# Refining a minibinder against the molybdopterin synthase sulfur carrier subunit

Target, the molybdopterin synthase sulfur carrier subunit: MKIEVALYATLSQYLPKGSQSHKATMECADGVTVGQVIDQLGIPKPQPTMVLINGLHAGEDTPLKEGDLLALFPPLAGGLPIVLPRRLNSL

Starting binder, 87 residues: DNEYEHGAEALEAIYLSIQEMKKEVKESPEPENVEVERTLRFFKEDYDIIKEFSDYMIEQNKDEFDVSIKRRVEGDILYLNITVRLR

The site combines a largely hydrophobic sheet surface, including target Tyr8, Met50, Leu52 and Phe73, with a loop around target Leu76. The binder covers it with two helices, while its Asp46 hydrogen-bonds to the loop's backbone. All structures and outcomes here come from computational prediction, not from experiment.

## Step 1: V34L, E35R

Both edits fall in the binder's first strand, where neither Val34 nor Glu35 holds a steady target contact. The variant ranks lower than the starting design. It has no reliable pose, and the contacts do not explain the drop.

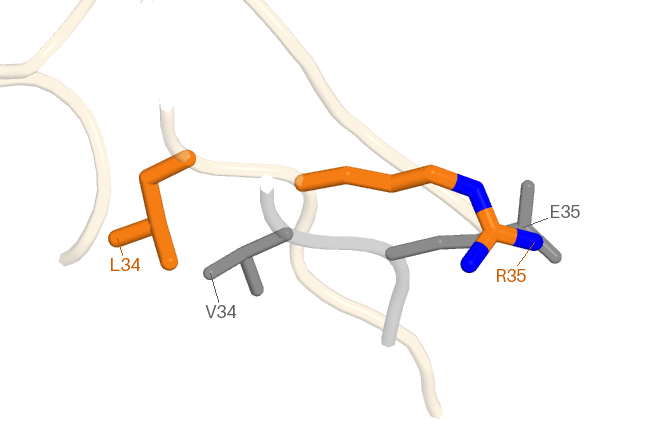
Binder edits E35R and V34L, with old side chains gray and new ones orange; target residues, otherwise blue, are too distant to draw. These views use one predicted model apiece and draw its polar contacts as dashes; the discussion ignores those that don't recur across predictions.

## Step 2: A13L, I49F, Y56H

Binder Ala13 has no steady contact, and Ile49 touches target Ala9, Pro74 and Leu76. Tyr56, in the binder's second helix, lies against target Tyr8, Leu52, Gly55, Ala71 and Phe73, hydrogen-bonding to the Gly55 backbone.

The edits are predicted to impair binding severely, and the binder cannot be confidently placed. Histidine may fill the tyrosine's hydrophobic site poorly, though the other edits could contribute.

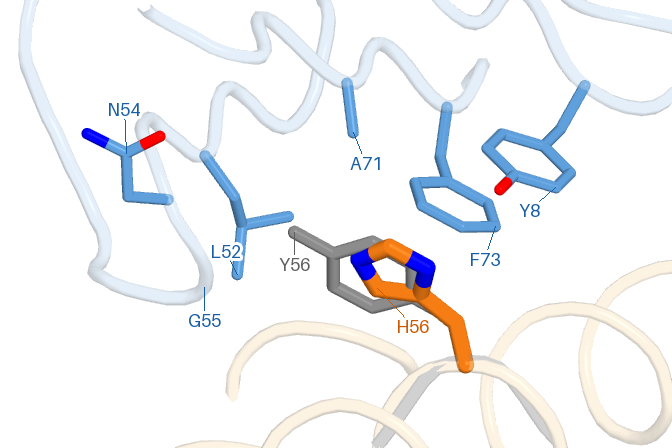
Y56H, overlaid on the parent pose, among target Tyr8, Leu52, Gly55 and Phe73.

## Step 3: I49T, Y56T

Threonine replaces both Ile49, beside the target loop, and Tyr56, on the target sheet. This design ranks far lower, with no dependable pose. The small polar side chains probably leave too much hydrophobic surface uncovered.

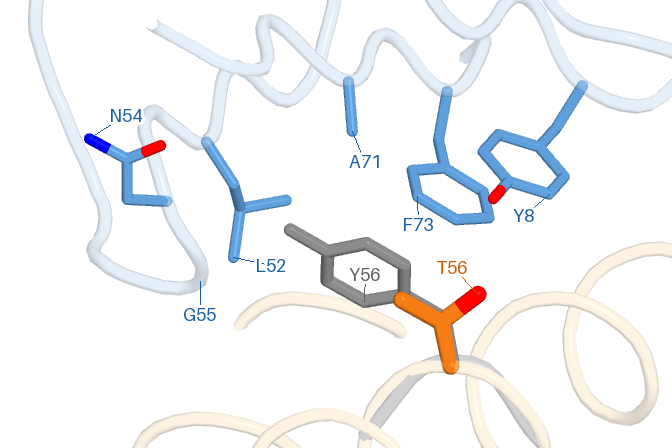
Y56T on the parent pose, with target Tyr8, Leu52, Ala71 and Phe73.

## Step 4: E12D, L40Y, Y56R

Binder Glu12 rests against target His57, Leu40 grazes target Val83, and Tyr56 covers the sheet. By the model, the variant is far less likely to bind. Its placement is uncertain, but putting arginine's charge on a hydrophobic patch is a plausible cost.

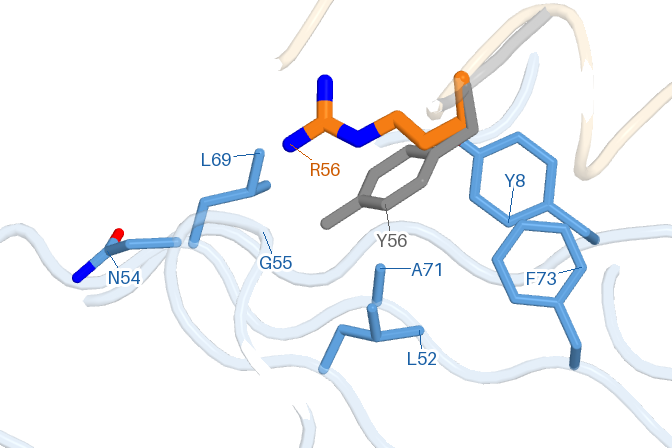
Y56R on the parent pose, near target Tyr8, Leu52, Leu69 and Phe73.

## Step 5: E12R, Y15R

In the binder's first helix, Glu12 touches target His57, while Tyr15 contacts target Met50, Leu52, Leu56 and His57 and hydrogen-bonds to the His57 backbone. The pair underperforms badly in silico. No trustworthy pose emerges, and I suspect the lost aromatic packing.

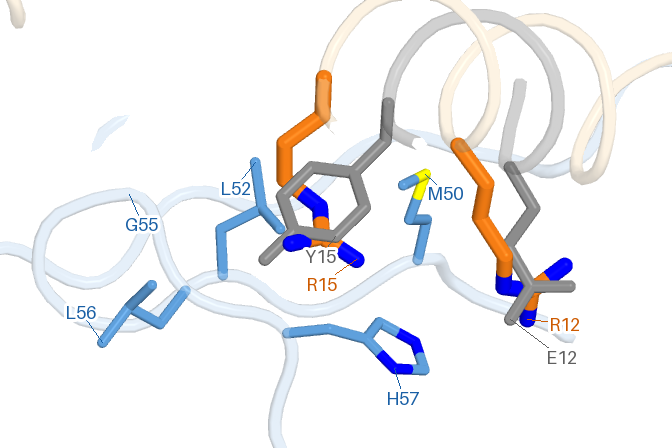
Y15R and E12R beside target Met50, Leu52, Leu56 and His57.

## Step 6: G7W, L40V

Binder Gly7 sits just within reach of target Pro75, Leu76 and Gly79, and Leu40 brushes target Val83. The result ranks far lower and lacks a reliable pose. Tryptophan may not fit where the helix approaches the target loop, although its effect is not isolated.

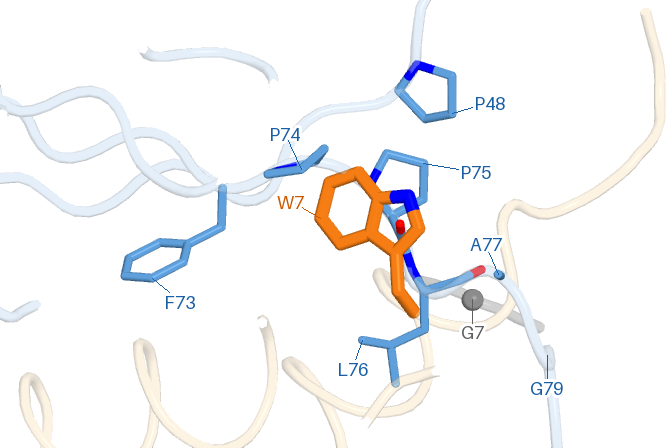
G7W on the parent pose, with target Pro75, Leu76 and Gly79.

## Step 7: Y15R, F53I

Binder Tyr15 and Phe53 both touch target Met50 and Leu52, with Phe53 also reaching target Phe73. Replacing them is predicted to impair binding greatly. The model cannot settle on a pose, plausibly because both helices lose a ring from the same patch.

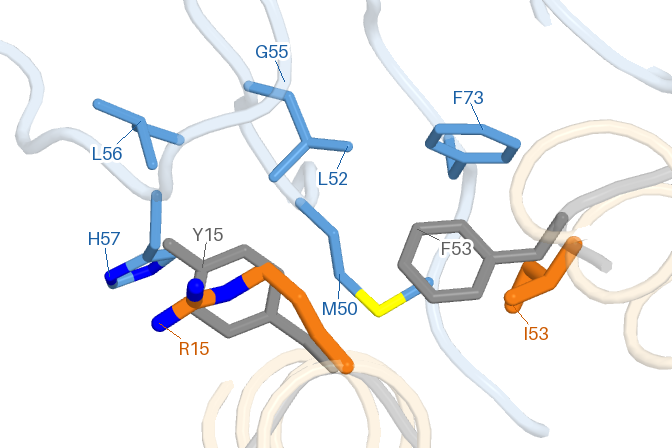
Y15R and F53I with target Met50, Leu52, His57 and Phe73.

## Step 8: E12K, E35R, F42L

Binder Glu12 contacts target His57, Glu35 has no steady partner, and Phe42 leans on target Leu76. This variant ranks far higher and becomes the parent sequence.

Lys12 touches target Met50 as well as His57, Leu42 lies against target Pro81, and Arg35 has no steady contact. Binder Tyr79 gains target Leu84, while Ile49 loses target Ala9. Lysine's longer reach and a better fit to the target's C-terminal tail may both help, but no single edit can take the credit.

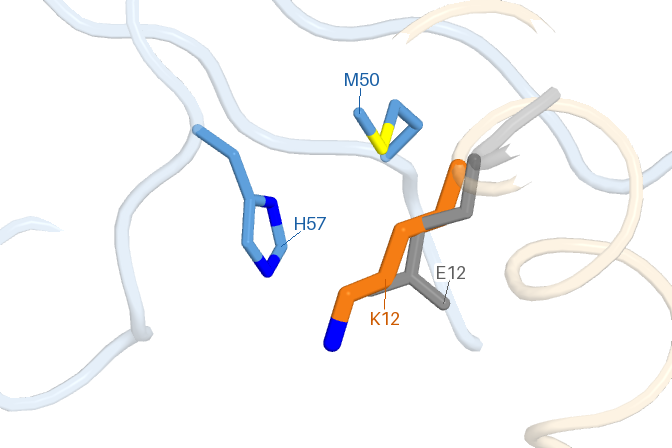
E12K beside target Met50 and His57.

## Step 9: E9P, E52Q

Binder Glu9 skims target Leu80, while Glu52 contacts target Tyr8 and hydrogen-bonds to the target's Ala9 backbone. The variant falls far below the new parent sequence in the ranking.

Pro9 makes no steady contact, Gln52 keeps only the hydrogen bond, and binder Ala10 and Lys12 lose packing. Proline probably distorts the first helix.

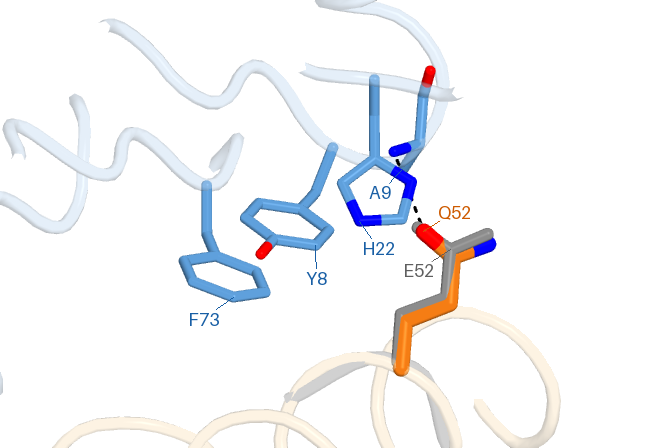
E52Q with target Tyr8, Ala9, His22 and Phe73.

## Step 10: Y4V, S17N, Q60R

Binder Tyr4 touches target Pro48, Ser17 grazes target Val83, and Gln60 meets target Gly55. The model finds this combination much less likely to bind.

Val4 and Asn17 have no steady contacts, while Arg60 adds target Asn54. Binder His6 and Ala8 gain contacts as Ala10 and Lys12 lose some, suggesting an unfavorable shift of the first helix.

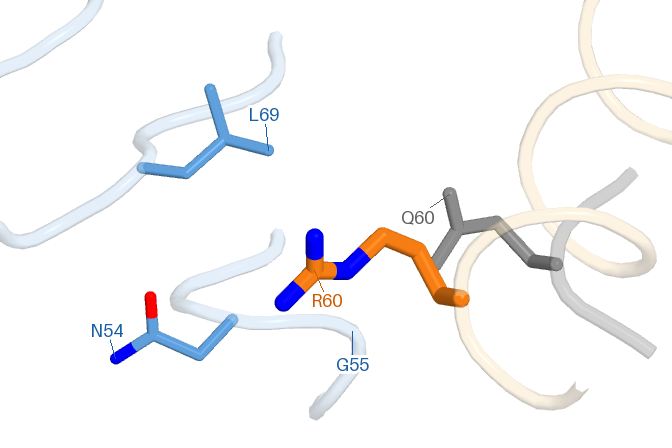
Q60R near target Asn54, Gly55 and Leu69.

## Step 11: E9S, T39D

Binder Glu9 lightly touches target Leu80, and Thr39 meets target Leu84 through packing and a backbone hydrogen bond. The ranking is essentially unchanged, so the parent sequence stays.

Asp39 keeps both interactions and adds a salt bridge to target Arg87, while Ser9 brushes target Pro81. Gains along the tail may be offset by first-helix losses, including binder Gly7's backbone bond to target Leu76.

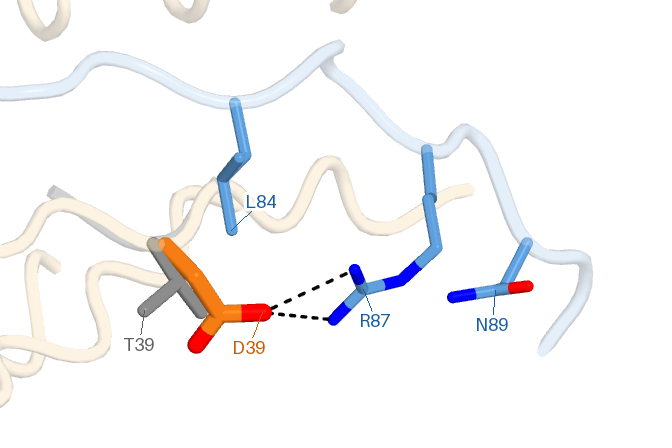
T39D with target Leu84, Arg87 and Asn89.

## Step 12: T39D, E52Q

Binder Thr39 pairs with target Leu84, and Glu52 contacts target Tyr8 and Ala9. Together, the edits are predicted to improve binding, and both enter the parent sequence.

Asp39 again bridges to target Arg87, Gln52 preserves both contacts, and binder Glu20, Met21 and Glu24 gain contacts with target Arg86 or Leu88. The tail gains now come without the first-helix losses of step 11, which may explain the difference. This also points to proline as the problem in step 9.

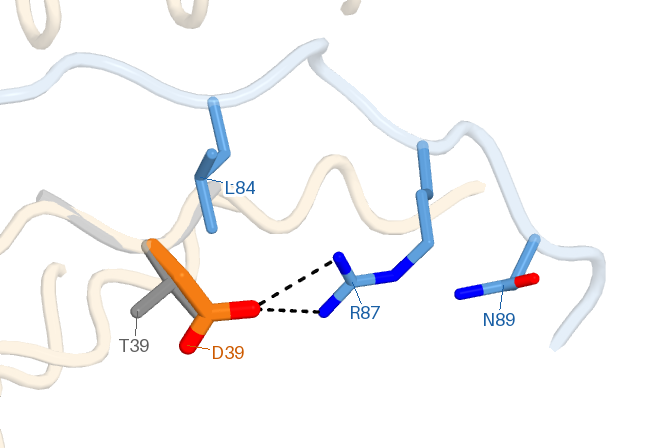
T39D alongside target Leu84, Arg87 and Asn89.

## Step 13: E24L, Q52N

Binder Glu24 forms a salt bridge with target Arg86 and touches target Leu88; Gln52 reaches target Tyr8 and Ala9. The variant ranks far lower and cannot be reliably placed. Leucine cannot form the salt bridge, and asparagine may be too short for the backbone hydrogen bond; either could matter.

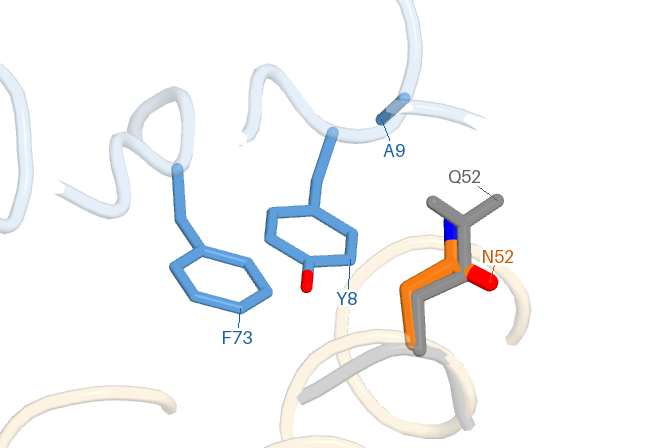
Q52N on the parent pose, with target Tyr8, Ala9 and Phe73.

## Step 14: D1G, L11K

Binder Asp1 has no steady contact, whereas Leu11 nestles among target Met50, Phe73 and Leu76. In silico, this design underperforms heavily, leaving no convincing pose. Burying lysine's charge in that hydrophobic cluster is the likelier cause.

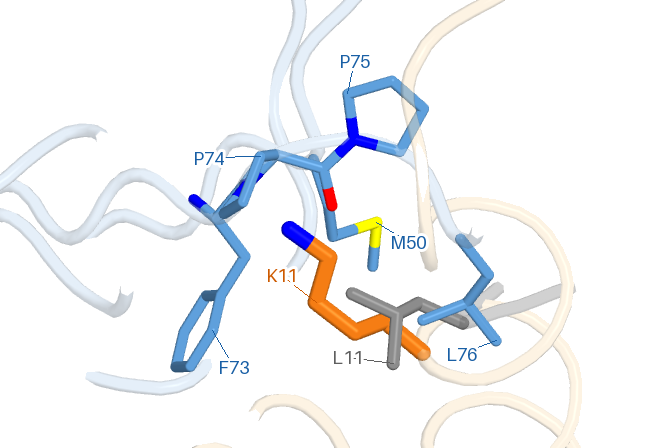
L11K on the parent pose, amid target Met50, Phe73 and Leu76.

## Step 15: A8L, R35M, E45P

Binder Ala8 grazes target Pro48 and Pro75, and Glu45 contacts target Ala77. Binder Arg35 by now touches target Leu91 and shares a backbone hydrogen bond with target Asn89. The variant ranks lower.

Leu8 reaches target Thr49 and Met50, Met35 keeps the backbone bond, and Pro45 only skims the target loop. Binder Leu11 loses target Phe73 and binder Phe43 loses target Gly78, so the added bulk or the proline may unsettle the central packing.

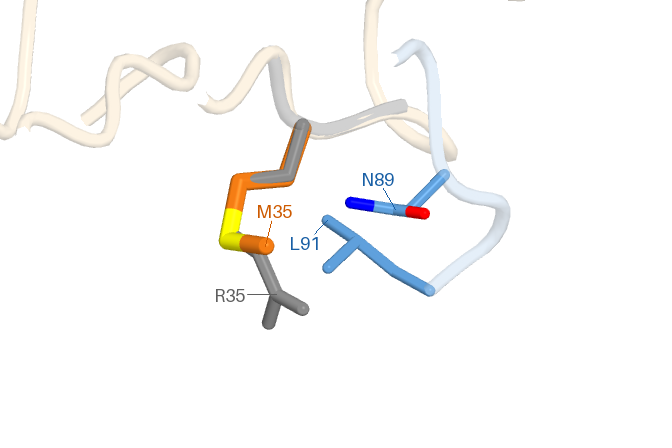
R35M beside target Asn89 and Leu91.

## Step 16: R38V, D46E

Binder Arg38 touches target Val83 and the like-charged Arg86, and hydrogen-bonds to the target's Leu84 backbone. Binder Asp46 contacts target Leu76 and Ala77 and bonds to the backbone of target Ala77 and Gly78. The edits are predicted to impair binding.

Val38 retains only target Arg86, and Glu46 only target Leu76. The lost hydrogen bonds probably outweigh any relief of charge repulsion.

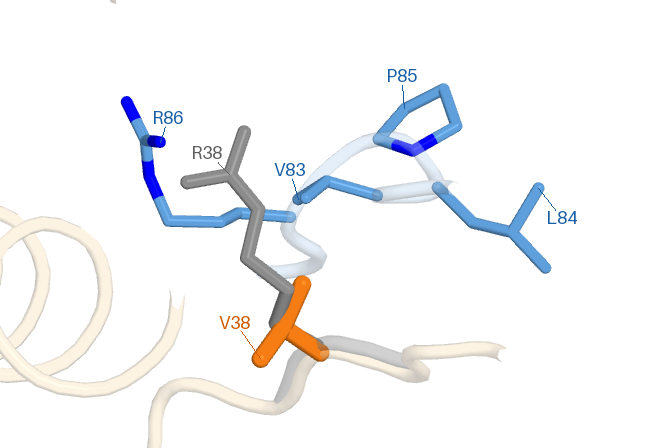
R38V with target Val83, Leu84, Pro85 and Arg86.

## Step 17: R41K, L42A

Binder Arg41 pairs its backbone with target Ile82, and Leu42 rests on target Pro81. By the model, the variant is less likely to bind.

Lys41 keeps the pairing and adds target Leu84, but Ala42 hardly reaches Pro81. Binder Ala13 also loses that proline, so looser packing around it is a reasonable explanation.

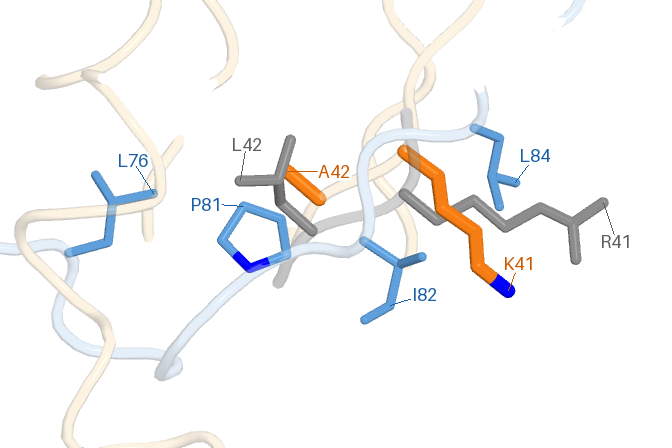
R41K and L42A with target Leu76, Pro81, Ile82 and Leu84.

## Step 18: D46E, I50L

Binder Asp46 and Ile50 both touch target Leu76, with Asp46 also hydrogen-bonding to the target loop. The pair ranks far lower.

Both new residues still touch Leu76, but Glu46 lacks the hydrogen bonds, as in step 16, and the first helix loses contacts with the target tail. Glutamate's extra methylene probably misplaces the carboxylate, though I50L may add to the cost.

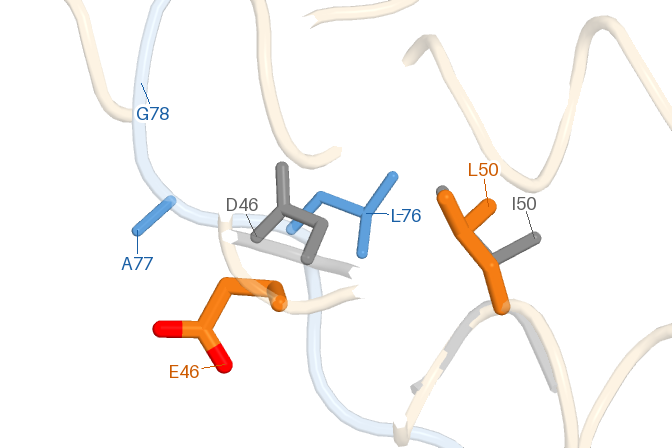
D46E and I50L near target Leu76, Ala77 and Gly78.

## Step 19: E5Y, Y56K

Binder Glu5 has no steady partner, while Tyr56 still covers the target sheet and bonds to target Gly55. The design underperforms by a wide margin in silico, without a dependable pose. Lysine presumably cannot replace the ring's broad hydrophobic contact.

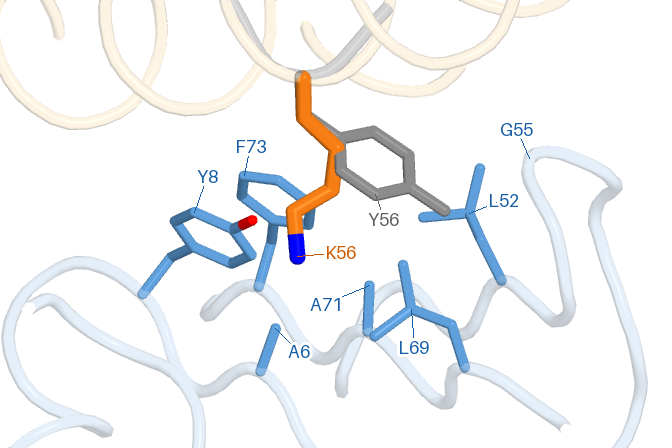
Y56K on the parent pose, among target Tyr8, Leu52, Gly55 and Phe73.

## What this target wants

The best design comes from step 12. It carries E12K, E35R, T39D, F42L and E52Q, ranks far higher than the start, and has a confidently predicted interface.

Final binder: DNEYEHGAEALKAIYLSIQEMKKEVKESPEPENVRVERDLRLFKEDYDIIKQFSDYMIEQNKDEFDVSIKRRVEGDILYLNITVRLR

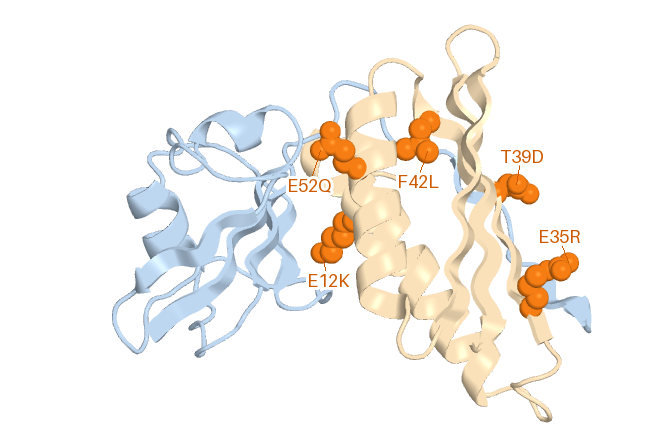
The final complex, with the target pale blue, the binder pale orange and side chains that differ from the start as orange spheres.

Over the target sheet, the predictions favor hydrophobic cover: leucine at binder position 11 and aromatic rings at 15, 53 and 56, with both tyrosines also bonding to target backbone. Every variant replacing one of these ranks far lower, though always with another edit present. At the target's Leu76 loop, they favor a tiny residue at binder position 7, aliphatic side chains at 49 and 50, and aspartate over glutamate at 46.

Along the target tail, the favored binder offers a strand for backbone pairing, Leu42 against target Pro81, and the acids Glu20, Glu24, Glu37 and Asp39 facing target Arg86 and Arg87. Binder Lys12 and Gln52 suit the modelled interface, although neither is tested alone.

The predictions argue against charges in the hydrophobic patch, bulk at binder position 7, proline within the first helix, and changing the length of side chains that hydrogen-bond to the target backbone.